A helical minibinder against a Paenibacillus DUF3024 protein

We began with an 88-residue minibinder that laid its second helix across a DUF3024 domain-containing protein from Paenibacillus, with its first helix helping at the edge. The structures and binding effects here, however plausible, were all computed rather than measured.

The target: MDHFTIKRICSILDGYISLKIPADLRGEVRITYHIGDRTVTMSEERPDWTERMWDSTEFVQFRLEDHAWAVYTKSDGNEWRSLSTITPSRHFEEVLEQVEMDTSEVIWVT

The starting binder: MSEEERRERFIRRFERLLTDFLRNYRGIVELYRETGAGKPAFWSALAVYRHLRHLLREAGRRYRRDPRYRRLARLFREVEAAFREVLQ

On that second helix, Trp43 rested against target Tyr16 and Glu100, while Lys39 and Arg50 formed salt bridges with target Glu97 and Glu100. Each trial mutated the best binder so far, which I'll call the baseline.

The first trial put glutamate in place of Tyr25, arginine in place of His51 and glutamine in place of His54. The tyrosine had hydrogen-bonded to target Asp24, His51 to target Glu28 and Arg46, and His54 had rested on target Arg46 and Thr110. Once these were introduced, the predicted interaction weakened greatly. No reliable complex emerged, perhaps partly because Arg51 brought positive charge beside target Arg46.

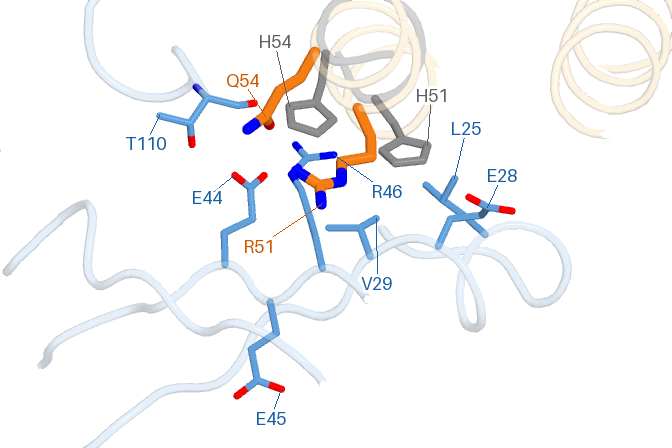
Arg51 and Gln54 overlaid on the earlier pose near target Glu28 and Arg46, with old side chains gray, new ones orange and target residues blue. Dashes in these pictures mark polar contacts in a single prediction; only those that persist from model to model count as bonds in the text.

Next came arginine in place of Leu17, isoleucine in place of Pro40 and tryptophan in place of Ser44. Leu17 had touched target Glu28 and Pro40 target Leu19, whose backbone Ser44 hydrogen-bonded. The predicted binding call was a large loss. The binder's placement became uncertain; tryptophan may have been too bulky so near the target backbone.

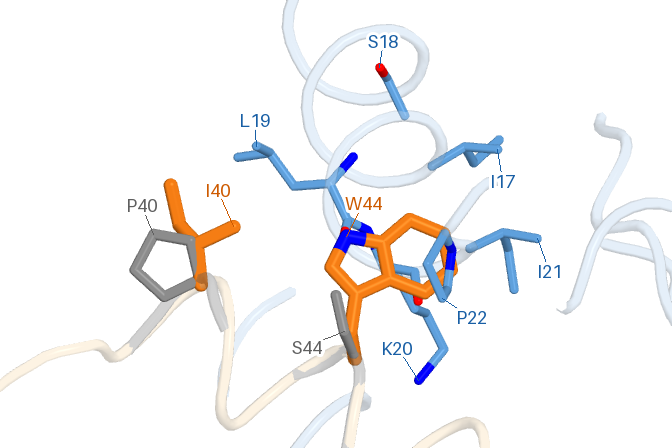
Trp44 and Ile40 overlaid on the earlier pose near target Leu19 and Pro22.

Then we had glutamine in place of Arg13 and tyrosine in place of Leu17, both neighbours of target Glu28. With these made, predicted binding went down. Tyr17 hydrogen-bonded to that glutamate, but Gln13 lost contact, suggesting the new bond could not repay the arginine's salt bridge.

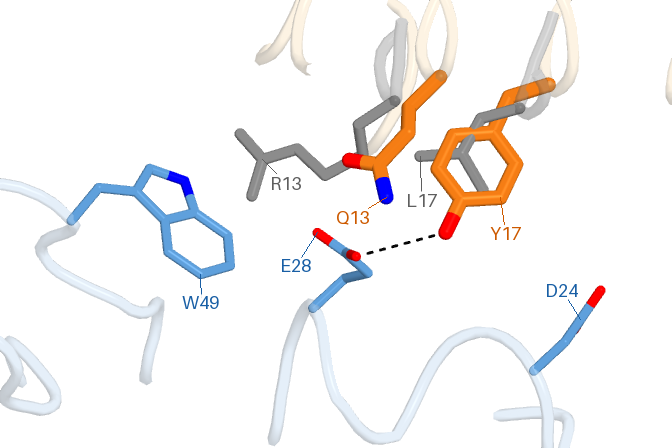
Gln13 and Tyr17 with target Asp24, Glu28 and Trp49.

The fourth trial put leucine in place of Pro40, against target Leu19, and glutamine in place of both Glu58 and Glu80, which had no stable contacts. The modelled interaction strengthened, and this became the baseline. Leu40 only grazed target Leu19, but binder Arg6 reached target Trp49, and binder Arg9 and Arg13 paired with target Glu51. A steadier helix or less negative charge near an acidic target might explain it.

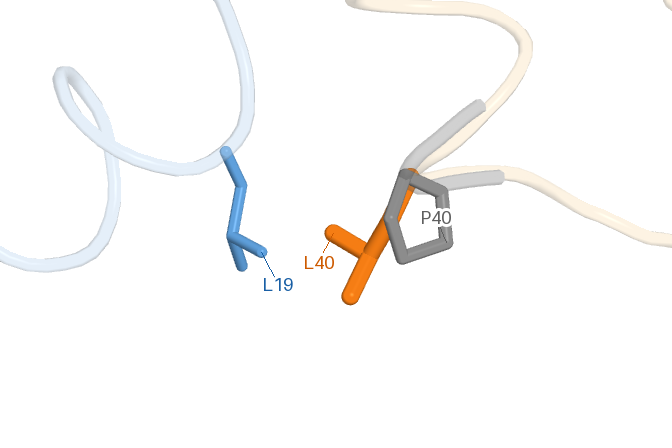
Leucine in place of Pro40, beside target Leu19.

Lysine then went in place of both Arg6 and Arg53, and serine in place of Lys39. The originals had met target Trp49, the Trp108 backbone and Glu97, respectively. The computed call was a large loss. Those contacts vanished, as did the bridges to target Glu51, and Lys53 merely brushed target Glu105. Lysine probably could not match arginine's reach, nor serine keep a salt bridge.

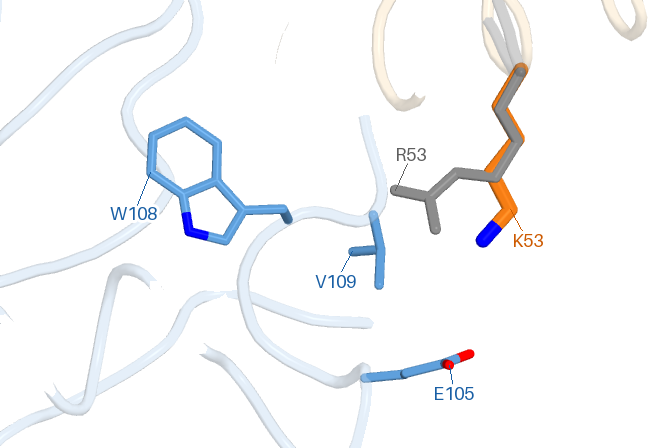
Lysine in place of Arg53, with target Glu105, Trp108 and Val109.

What about glutamate in place of Gly60, which had no target partner? Predicted binding stayed about level, so the baseline stood. The glutamate found no partner either, presumably lying too far away.

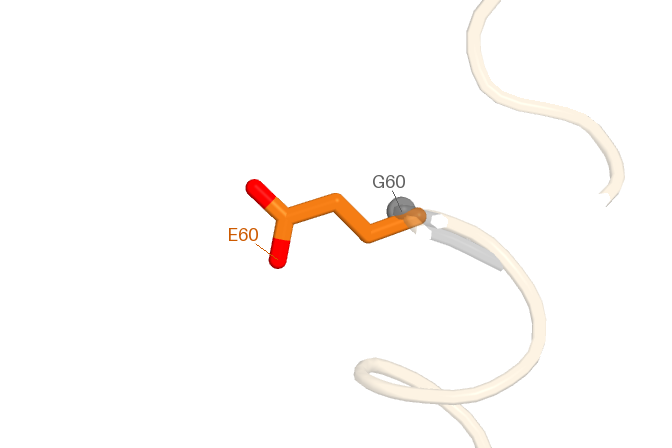
Glutamate in place of Gly60, with no target residue nearby.

The seventh trial put proline in place of Arg13, valine in place of Leu46 and isoleucine in place of Ala47. Arg13 had bridged target Glu28 and Glu51, Leu46 had skimmed target Glu100 and Met101, and Ala47 had sat against target Lys20. Once these went in, the predicted interaction weakened sharply. No dependable arrangement remained, possibly because all three suit helices less well and isoleucine crowded a tight spot.

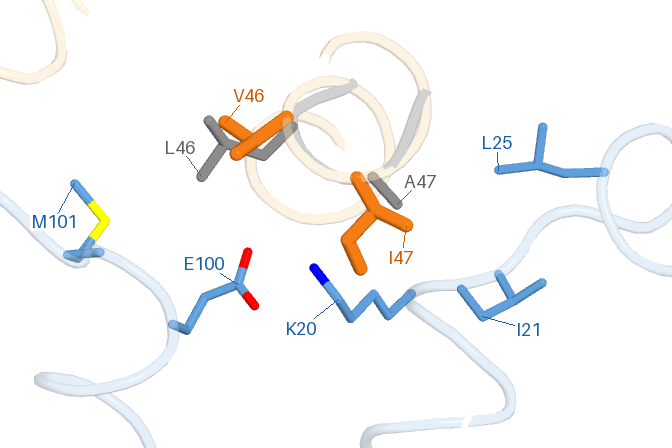
Ile47 and Val46 overlaid on the earlier pose near target Lys20, Glu100 and Met101.

Next, leucine went in place of both Phe14 and Trp43, and arginine in place of His54. Phe14 had no lasting contact, Trp43 had covered target Tyr16, Glu97 and Glu100, and His54 target Arg46 and Thr110. The prediction was a heavy loss. The binder could not be placed reliably; lost aromatic packing and repulsion from target Arg46 were both plausible causes.

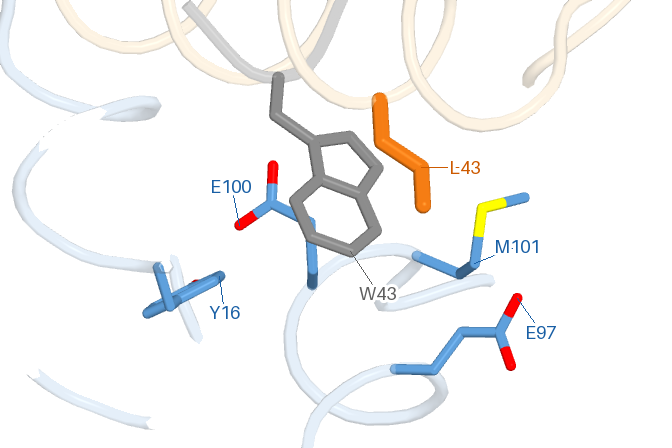
Leucine in place of Trp43, with target Tyr16, Glu97 and Glu100.

Then came asparagine in place of Leu17, methionine in place of Arg53 and tryptophan in place of His54. The originals had, respectively, grazed target Glu28, bonded to the target Trp108 backbone and leaned on target Arg46 and Thr110. Expected binding went far down. No clear complex formed, perhaps because methionine could not donate that hydrogen bond and tryptophan needed more room.

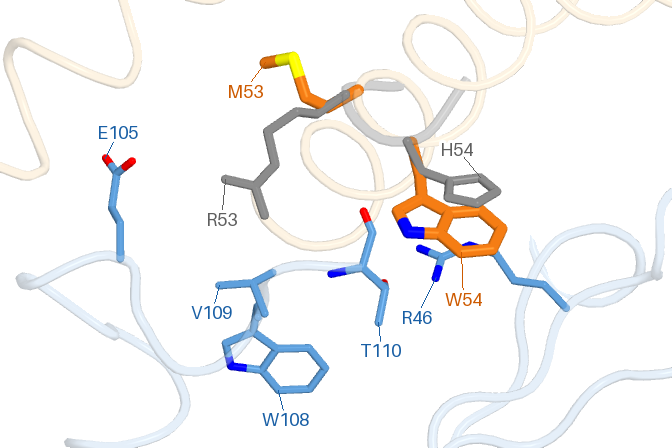
Trp54 and Met53 overlaid on the earlier pose near target Arg46, Trp108 and Thr110.

The tenth trial put arginine in place of Glu4, off the interface, and phenylalanine in place of Trp43, which spanned target Tyr16, Glu97 and Glu100. The modelled interaction weakened. Phe43 kept only target Glu100, so the smaller ring probably covered too little.

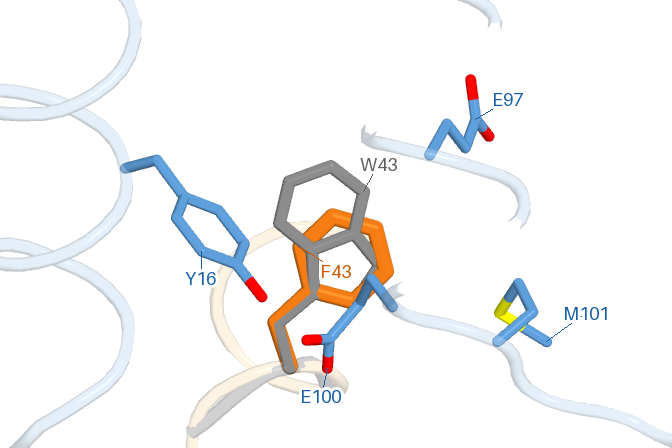
Phenylalanine in place of Trp43, with target Tyr16, Glu97 and Glu100.

Leucine then went in place of Phe42, which lay against target Met101. The predicted call was a gain, and the mutation joined the baseline. Leu42 kept that contact, while binder Trp43 traded target Glu97 for target Leu19 and Lys20, and binder Tyr49 hydrogen-bonded to target Glu105. A smaller hydrophobic side chain may have let the helix settle better.

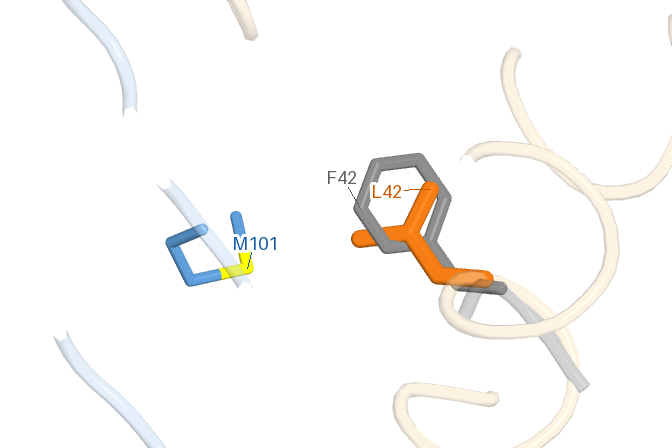
Leucine in place of Phe42, beside target Met101.

Next were valine in place of Ile28, threonine in place of Ser44 and arginine in place of His54. Ile28 had no regular partner, Ser44 had bonded to the target Leu19 backbone, and His54 had touched target Arg46 and Thr110. With these made, computed binding fell steeply. No trustworthy placement emerged, and two arginines facing each other again offered a possible reason.

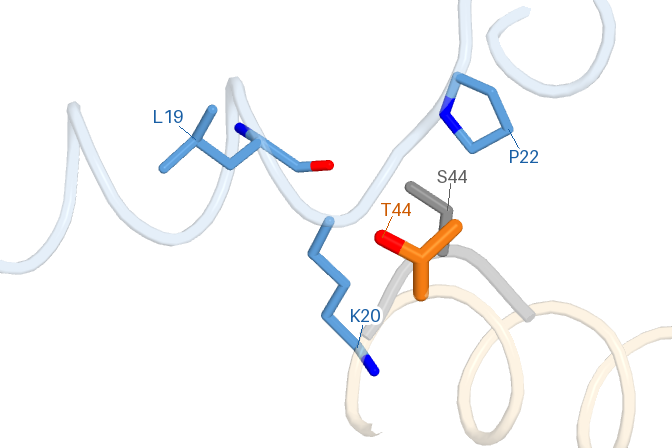
Thr44 overlaid on the earlier pose near target Leu19, Lys20 and Pro22.

The thirteenth trial restored phenylalanine in place of Leu42, on target Met101, and glutamate in place of Gln80, off the interface. The predicted interaction weakened greatly. Phe42 still met the methionine, but binder Arg6 and Arg9 lost target Trp49 and Glu51. The drop exceeded leucine's earlier gain, hinting that charge at binder position 80 mattered too.

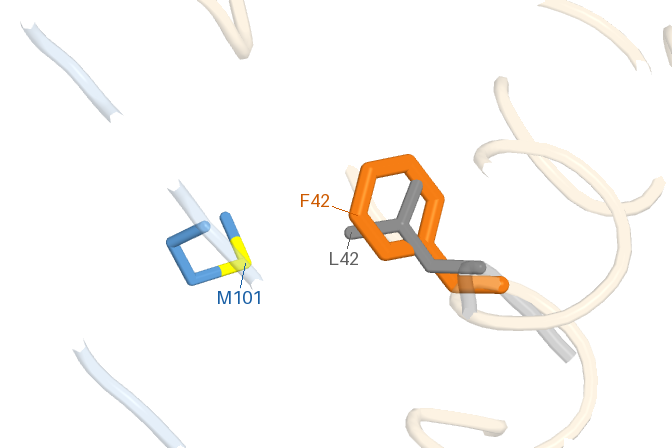
Phenylalanine in place of Leu42, beside target Met101.

Then lysine went in place of Arg6, which touched target Trp49, and proline in place of Arg13, which bridged target Glu28 and Glu51. The computed call was a loss. Neither newcomer held a contact, although binder Arg84 and Leu87 picked up target Glu105 and Met101, possibly cushioning the damage.

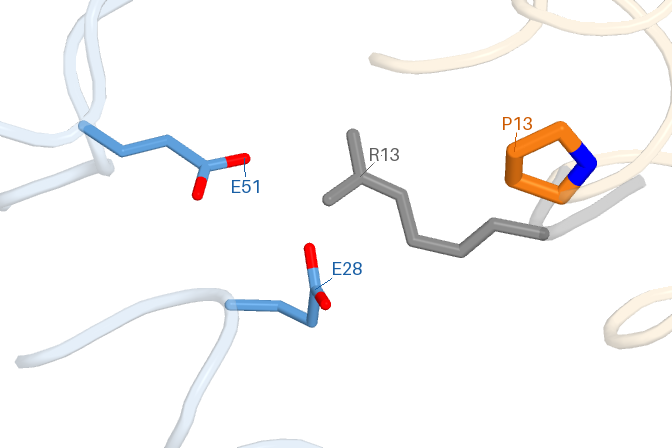
Proline in place of Arg13, with target Glu28 and Glu51.

The next trial put asparagine in place of Leu42, valine in place of Arg50 and tyrosine in place of His51. Leu42 had met target Met101, Arg50 target Glu100, Met101 and Trp108, and His51 target Leu25, Glu28 and Arg46. Predicted binding went far down. No convincing complex remained, probably because hydrophobic packing, a salt bridge and hydrogen bonds were disturbed together.

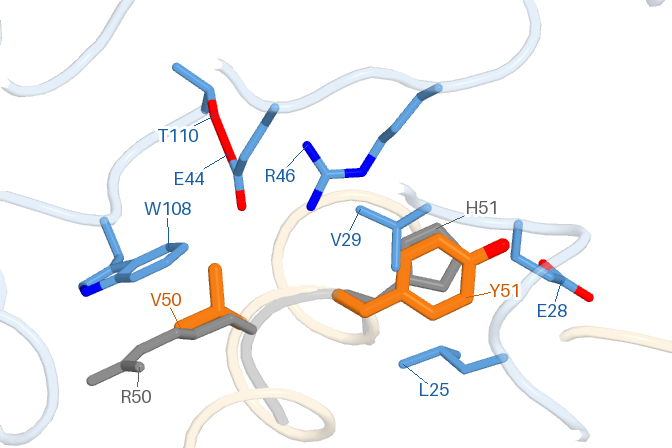
Val50 and Tyr51 overlaid on the earlier pose near target Glu28, Arg46 and Trp108.

Proline then went in place of Gly27, which had no persistent target contact. Once it was introduced, the modelled interaction weakened. Pro27 made none either, but binder Trp43 lost target Lys20 and binder Tyr49 lost target Glu105. Proline may have distorted the first helix and shifted its neighbour.

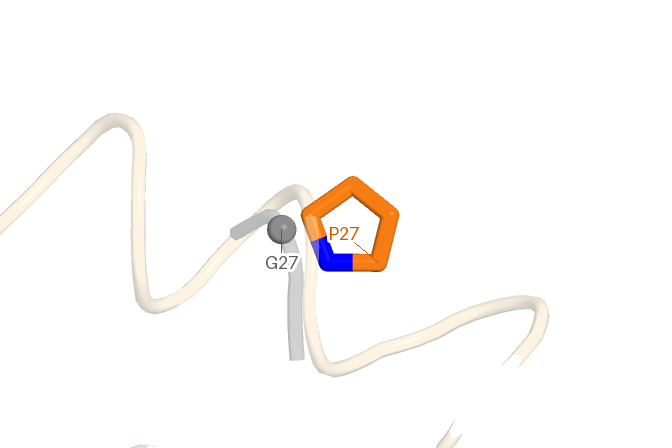
Proline in place of Gly27, with no target residue nearby.

The seventeenth trial put alanine in place of Arg33, off the interface, and threonine in place of Ser44, bonded to the target Leu19 backbone. The predicted call was a gain, and both were carried forward. Thr44 kept the bond and touched target Pro22, plausibly through its extra methyl group, while binder Arg13 gained target Asp24 and binder Leu17 target Leu25. Neither mutation was tested alone, but threonine's earlier companions, Val28 and Arg54, now looked likelier causes of that trial's loss.

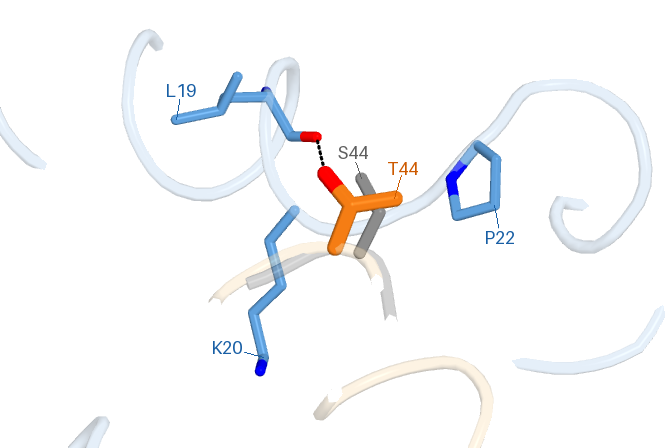
Threonine in place of Ser44, with target Leu19, Lys20 and Pro22.

Next came valine in place of Leu17, glycine in place of Lys39 and isoleucine in place of Gln88. Leu17 had touched target Leu25, Lys39 had bridged target Glu97, and Gln88 had hydrogen-bonded to target Thr103 and Ser104. Expected binding dropped sharply. The binder sat differently, with Val17 on target Pro22 and Leu25 and the other two detached, suggesting that polar anchors had held its orientation.

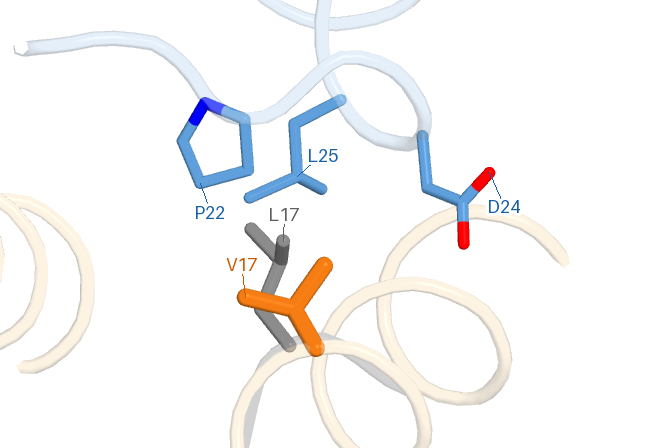
Valine in place of Leu17 near target Pro22, Asp24 and Leu25, with the old binder overlaid on the new pose.

Then we had valine in place of Leu40, phenylalanine in place of Val48 and tyrosine in place of Leu87. The first two had rested on target Leu19 and Leu25, and Leu87 on target Thr103 and Glu105. The predicted interaction weakened. Val40 and Phe48 kept their partners and Tyr87 bonded to the target Met101 backbone, but binder Arg13 lost target Asp24 and binder Leu17 lost target Leu25. Perhaps the phenylalanine nudged the first helix aside.

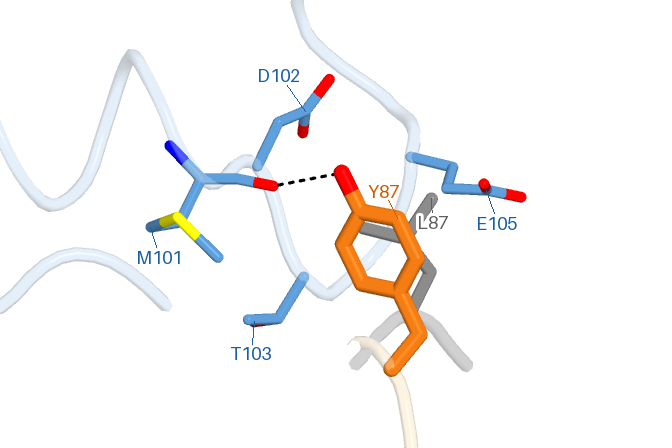
Tyrosine in place of Leu87, with target Met101, Thr103 and Glu105.

The best design was therefore the seventeenth trial's, carrying Ala33, Leu40, Leu42, Thr44, Gln58 and Gln80. It was predicted to bind far better than the start, with a confidently modelled interface.

Its sequence: MSEEERRERFIRRFERLLTDFLRNYRGIVELYAETGAGKLALWTALAVYRHLRHLLRQAGRRYRRDPRYRRLARLFREVQAAFREVLQ

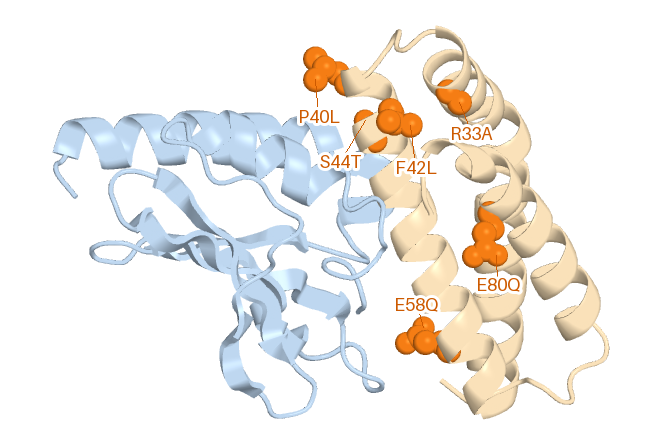
The whole final complex, target pale blue and binder pale orange, with side chains changed from the start as orange spheres.

So what did this target want? The predictions favored a second helix with a broad tryptophan at 43, leucines at 40 and 42 against target Leu19 and Met101, and a small hydroxyl side chain at 44 for the target backbone. They favored positive charge facing the target's acidic residues, from binder Arg9, Arg13, Lys39, Arg50 and Arg53, along with histidines at 51 and 54, compact side chains at 47 and 48, and a hydrogen-bonding glutamine at 88. Most of these preferences were inferred from grouped mutations, and only leucine at 42 showed a predicted gain alone. The predictions argued against shrinking Trp43, removing salt bridges, adding bulk where the helix lay close, facing target Arg46 with another arginine, and putting proline into the first helix.